# Reading the interface between a minibinder and a bacterial glyoxalase-like protein

The binder covers a mixed surface on a bacterial glyoxalase-like domain-containing protein: an acidic loop bearing a tyrosine, strands with aromatic and acidic side chains, and a loop of phenylalanine, proline and glycine.

Target sequence: MPTHNQIDLVEFPVADDRGLRGARAFYESAFDWTFTDYGEYLDTSDSGTVAGFNAVADDHRQTMPMVVIYVDDLEAARSRVTDAGGTVLHDIYAFPGGRRFHFADPAGNELAVWSA

Starting minibinder, 94 residues: MDEEERQESIKEIIKEFFRSPEGKEKLEELKEKGLADVEYLAGMTPEQWSELADEMGKNLDVRPGVGTAIESFMIKNPKAAAEIIKSALEEVEQ

Each step makes one or two replacements in the current lead, the best binder so far, and is compared with it. All structures and outcomes are computational estimates, and none has been measured.

## The two target loops and the strands between them

Step 1 makes D54->E in binder helix 4, where the aspartate only grazes target F95, P96 and G97. The replacement is predicted to be neutral and is not kept. Glutamate merely brushes P96, so its extra length seems to add little.

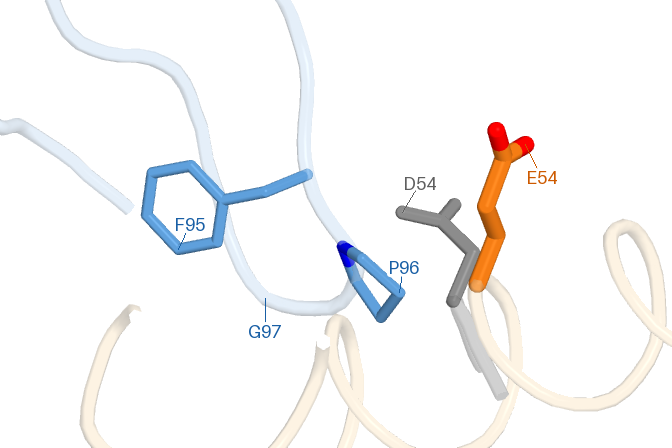
D54->E near target F95, P96 and G97, with the old side chain gray, the new one orange and target residues blue. The close-ups each come from a single predicted structure, whose polar contacts are dashed; a bond that most other predictions lack is treated as absent in the text.

Step 2 tries R6->Y in helix 1. The arginine forms salt bridges with target D17 and D37 and rests against D37, Y38 and G39. The modelled interaction gets stronger, and this variant becomes the current lead. Tyrosine keeps the packing without the salt bridges, while binder S9 gains a hydrogen bond to the target D37 backbone. The ring may seat the helix better against this loop.

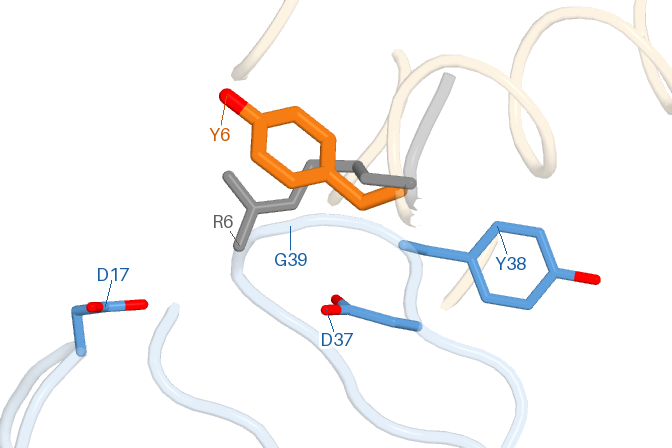
R6->Y beside target D17, D37, Y38 and G39.

In step 3, S72->Y replaces a helix 5 serine that hydrogen-bonds to target E40. The variant scores below the current lead. Tyrosine lies against target E40 and V56, but the hydrogen bond disappears, as does the salt bridge from binder K76 to E40. The added bulk probably disrupts both polar links.

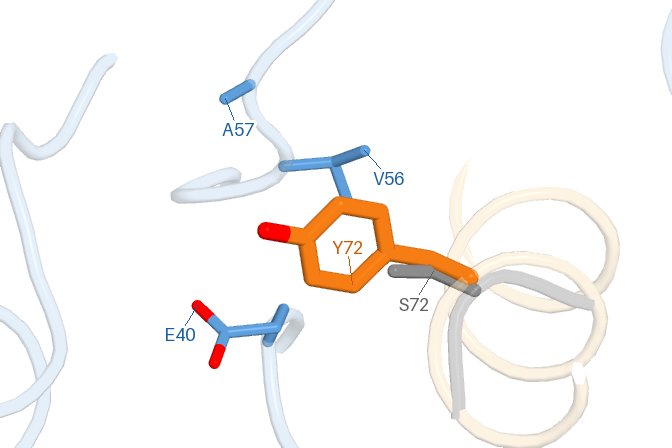
S72->Y with target E40, V56 and A57.

Step 4 makes R63->N in the loop before helix 5. In the current lead, this arginine pairs with target D8 and leans on V50. The variant is predicted to bind better and is carried forward. Asparagine hydrogen-bonds to target D43, while binder D54 and K58 gain contacts along target P96 and G97. A shorter side chain may let helix 4 settle closer.

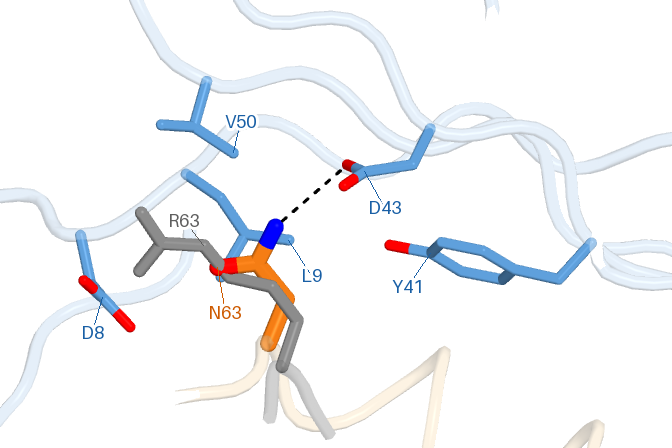
R63->N among target D8, L9, Y41, D43 and V50.

Binder P64 sits against target L9, F95 and W114, and step 5 tests P64->L. It scores level with the current lead, so proline stays. Leucine retains F95 and W114 and exchanges L9 for target R100, apparently an even trade.

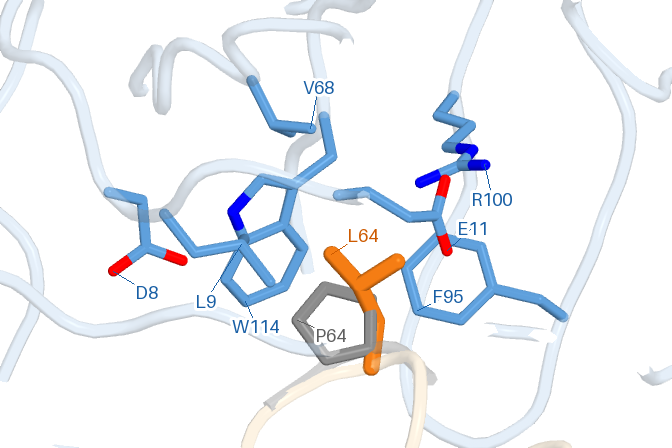
P64->L near target L9, F95, R100 and W114.

## The binder's N-terminal end and the acidic loop

Step 6 makes I10->L in helix 1, where isoleucine has only slight contact with target Y38. The modelled interaction gets much weaker. Leucine makes similarly little contact, so the contacts do not explain the drop. Its different branching might disturb the binder's own packing.

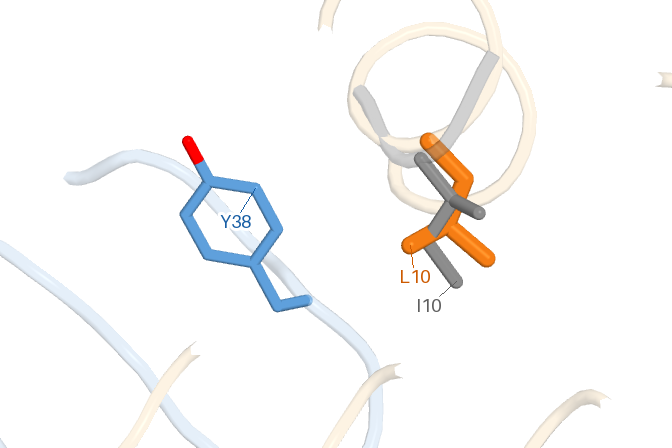
I10->L beside target Y38.

Step 7, M1->Q, changes the binder's first residue, which rests on target R21. The replacement is predicted to be harmless but brings no gain and is not kept. Glutamine finds no lasting partner, suggesting that the methionine contact is dispensable.

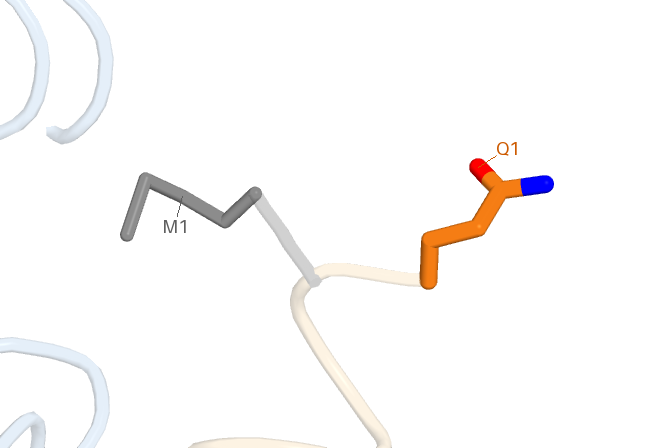
M1->Q, with the old binder overlaid on the new pose and no target residue close enough to draw.

Step 8 combines I13->M and S72->D. Binder I13 lies against target Y38, and binder S72 hydrogen-bonds to target E40. The pair scores far below the current lead. Methionine still meets Y38, but aspartate puts a negative charge beside E40, and binder K76 loses its salt bridge. Repulsion is a plausible cause, though neither replacement is tested alone.

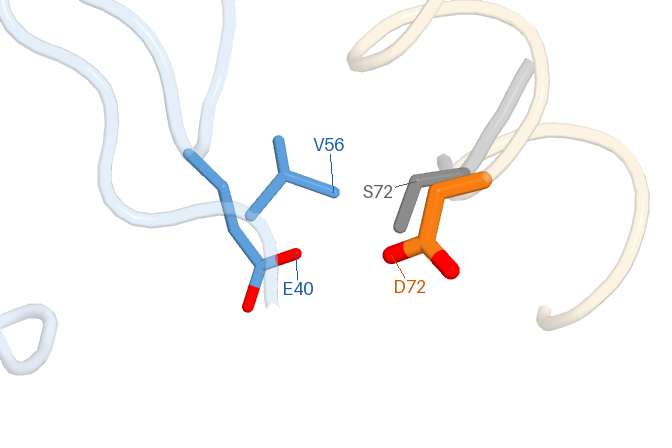
S72->D near target E40 and V56.

## Around the target's proline loop

In step 9, E71->Y replaces a helix 5 glutamate that touches target P96. The variant is predicted to bind worse. Tyrosine also touches P96, but binder D54 loses its packing there and binder P64 loses target L9. Accommodating the ring may shift the neighboring contacts.

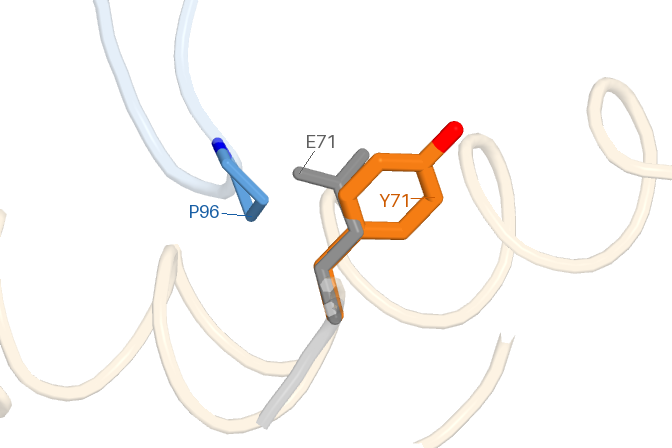
E71->Y beside target P96.

Step 10 pairs M1->S with G67->M. Binder M1 contacts target R21, while G67, in helix 5, scarcely reaches target P96. Together the replacements are predicted to be beneficial, and both enter the current lead. Serine has no stable target contact, methionine 67 packs against P96, and binder I70 regains contact with target Y38. Filling space beside the proline could explain the gain, but the two effects are not separated.

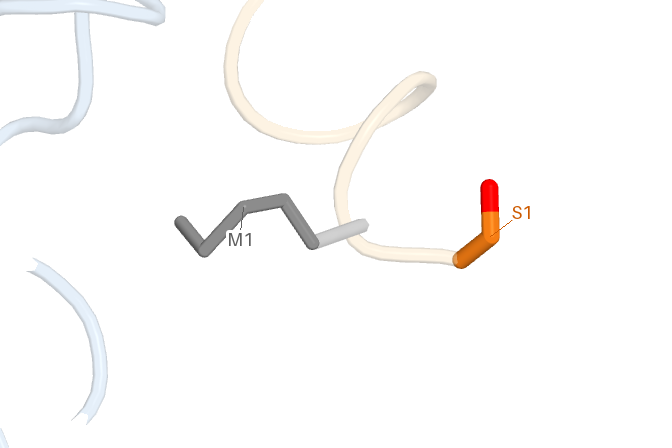
M1->S, with the old binder overlaid on the new pose and no target residue near enough to show.

Step 11 tries G57->L in helix 4, where glycine skims target P96 and G97. The modelled interaction weakens. Leucine hardly engages P96, although binder M67 now reaches target F95. The contacts offer no clear reason for the loss.

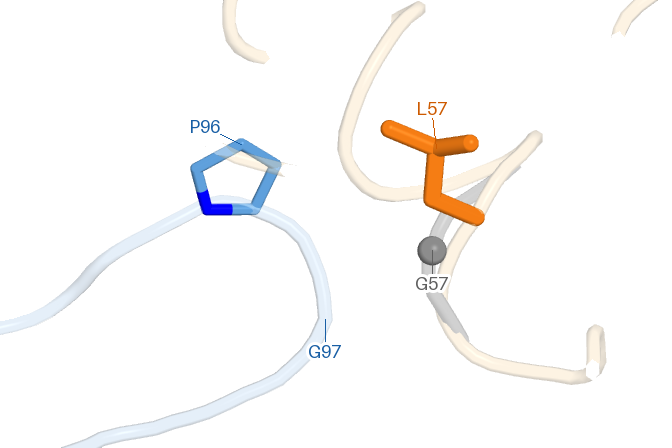
G57->L near target P96 and G97.

Step 12 makes A53->M and N63->Y. Binder A53, in helix 4, rests on target P96, while binder N63 touches target L9 and hydrogen-bonds to D43. This variant scores below the current lead. Methionine keeps the P96 contact, and tyrosine spreads over target D8, L9 and V50 without bonding to D43. Losing that bond may matter, though either replacement could be responsible.

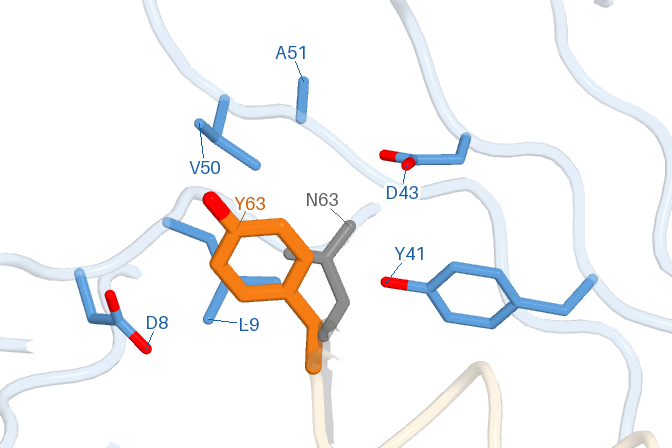
N63->Y among target D8, L9, D43 and V50.

## The target's tyrosines and their acidic neighbors

Step 13 introduces G65->W in helix 5, where glycine lightly touches target Y41. The replacement is predicted to be harmful. Tryptophan contacts target L9, E11, Y41 and R100 and hydrogen-bonds to E11, yet binder M67 loses target P96. The large ring may win its contacts by displacing the helix.

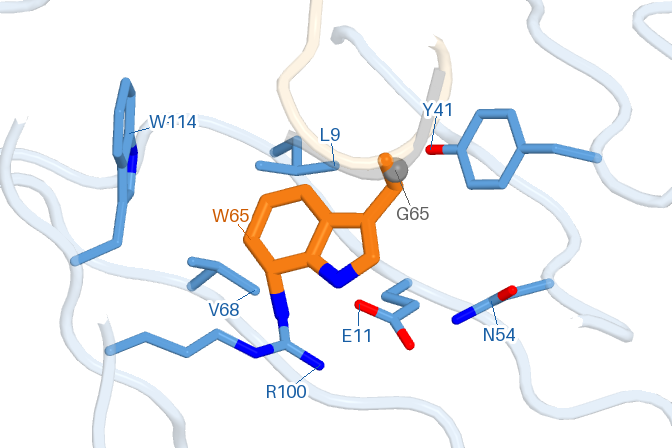
G65->W among target L9, E11, Y41 and R100.

Binder A69, also in helix 5, sits on target Y41, and step 14 makes A69->E. The variant is predicted to bind far worse. Glutamate reaches target Y38, E40, Y41 and V56 and bonds to the E40 backbone, but brings like charges together. Binder N63, P64 and T68 lose their contacts with target D43, W114 and V56, respectively. Crowding and repulsion probably both contribute.

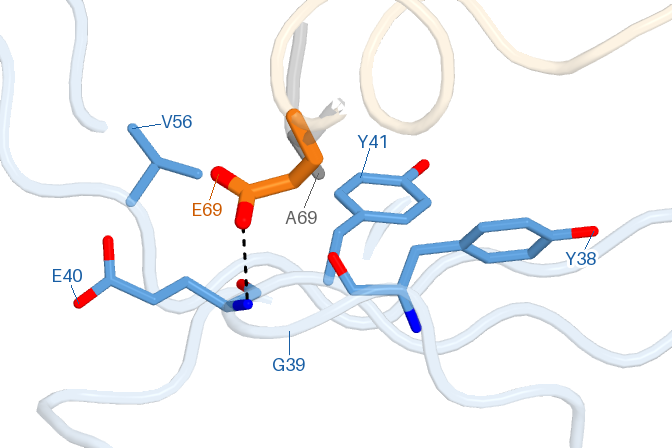
A69->E with target Y38, E40, Y41 and V56.

Step 15, K76->L, replaces the helix 5 lysine that forms a salt bridge with target E40. The modelled interaction gets weaker. Leucine makes no consistent target contact, and binder A69 loses target Y41. A positive charge here likely helps hold the helix against the acidic loop.

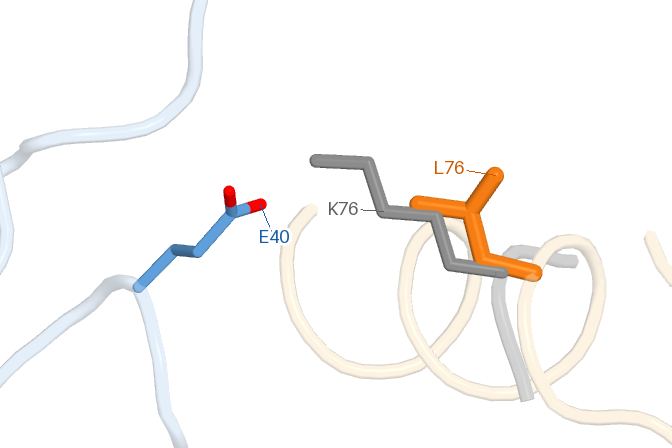
K76->L beside target E40.

Step 16 tests Y6->R in helix 1, where tyrosine lies along target D37, Y38 and G39. The replacement is predicted to be deleterious. Arginine recovers its salt bridges with target D17 and D37, but binder S9 loses its backbone hydrogen bond to D37. As in step 2, the fit against this loop seems to outweigh charge pairing.

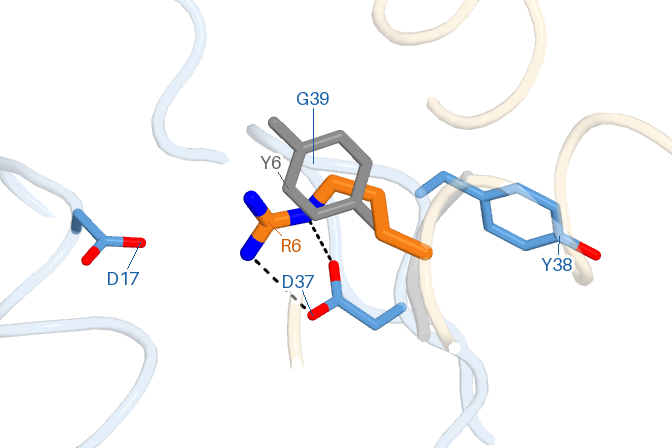
Y6->R beside target D17, D37, Y38 and G39.

Step 17 combines I10->V and V66->W. Binder I10 grazes target Y38, while V66, in helix 5, nestles against target Y38, Y41 and D43. The pair scores far below the current lead. Valine 10 has no persistent target contact, and tryptophan keeps the partners of V66, but binder N63 loses its bond to D43. Crowding at position 66 is plausible, as is the sensitivity at position 10 seen in step 6.

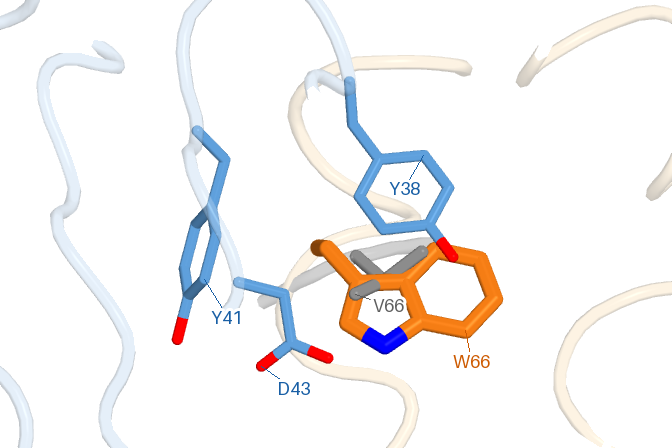
V66->W against target Y38, Y41 and D43.

## The whole interface

The best design is the lead from step 10, carrying M1->S, R6->Y, R63->N and G67->M. It is predicted to bind far better than the start, and its interface is modelled with confidence.

Final sequence: SDEEEYQESIKEIIKEFFRSPEGKEKLEELKEKGLADVEYLAGMTPEQWSELADEMGKNLDVNPGVMTAIESFMIKNPKAAAEIIKSALEEVEQ

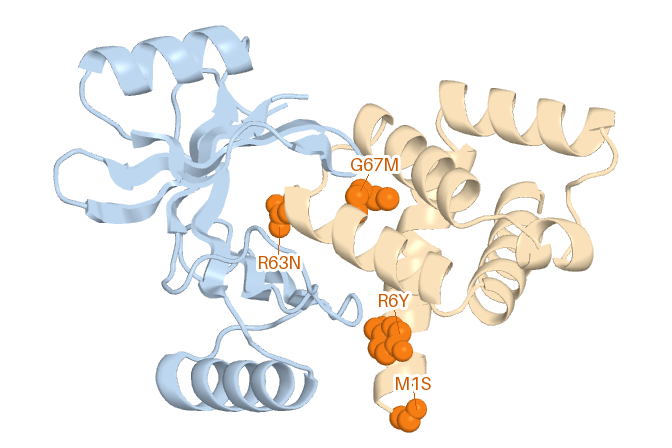
The final complex, with the target pale blue, the binder pale orange and side chains that differ from the start as orange spheres.

Along the target's acidic loop, the predictions favor tyrosine over arginine at binder position 6, with S9 bonding to the target D37 backbone and binder I13 and I70 against target Y38. Target E40 is best served by a small hydrogen-bond donor at binder position 72 and a positive charge at 76.

Over the strands, they favor a compact polar residue at binder position 63 to meet target D43, and small nonpolar residues at 66 and 69 against target Y41. Either proline or leucine at binder position 64 covers target F95 and W114. Methionine at 67 fits against target P96, although its predicted benefit is seen only alongside M1->S.

The predictions disfavor acidic side chains close to target E40, large replacements at binder positions 57, 65, 71 and 72, and even a conservative change to binder I10. On this surface, they favor preserving the existing fit and polar links over adding contacts at their expense.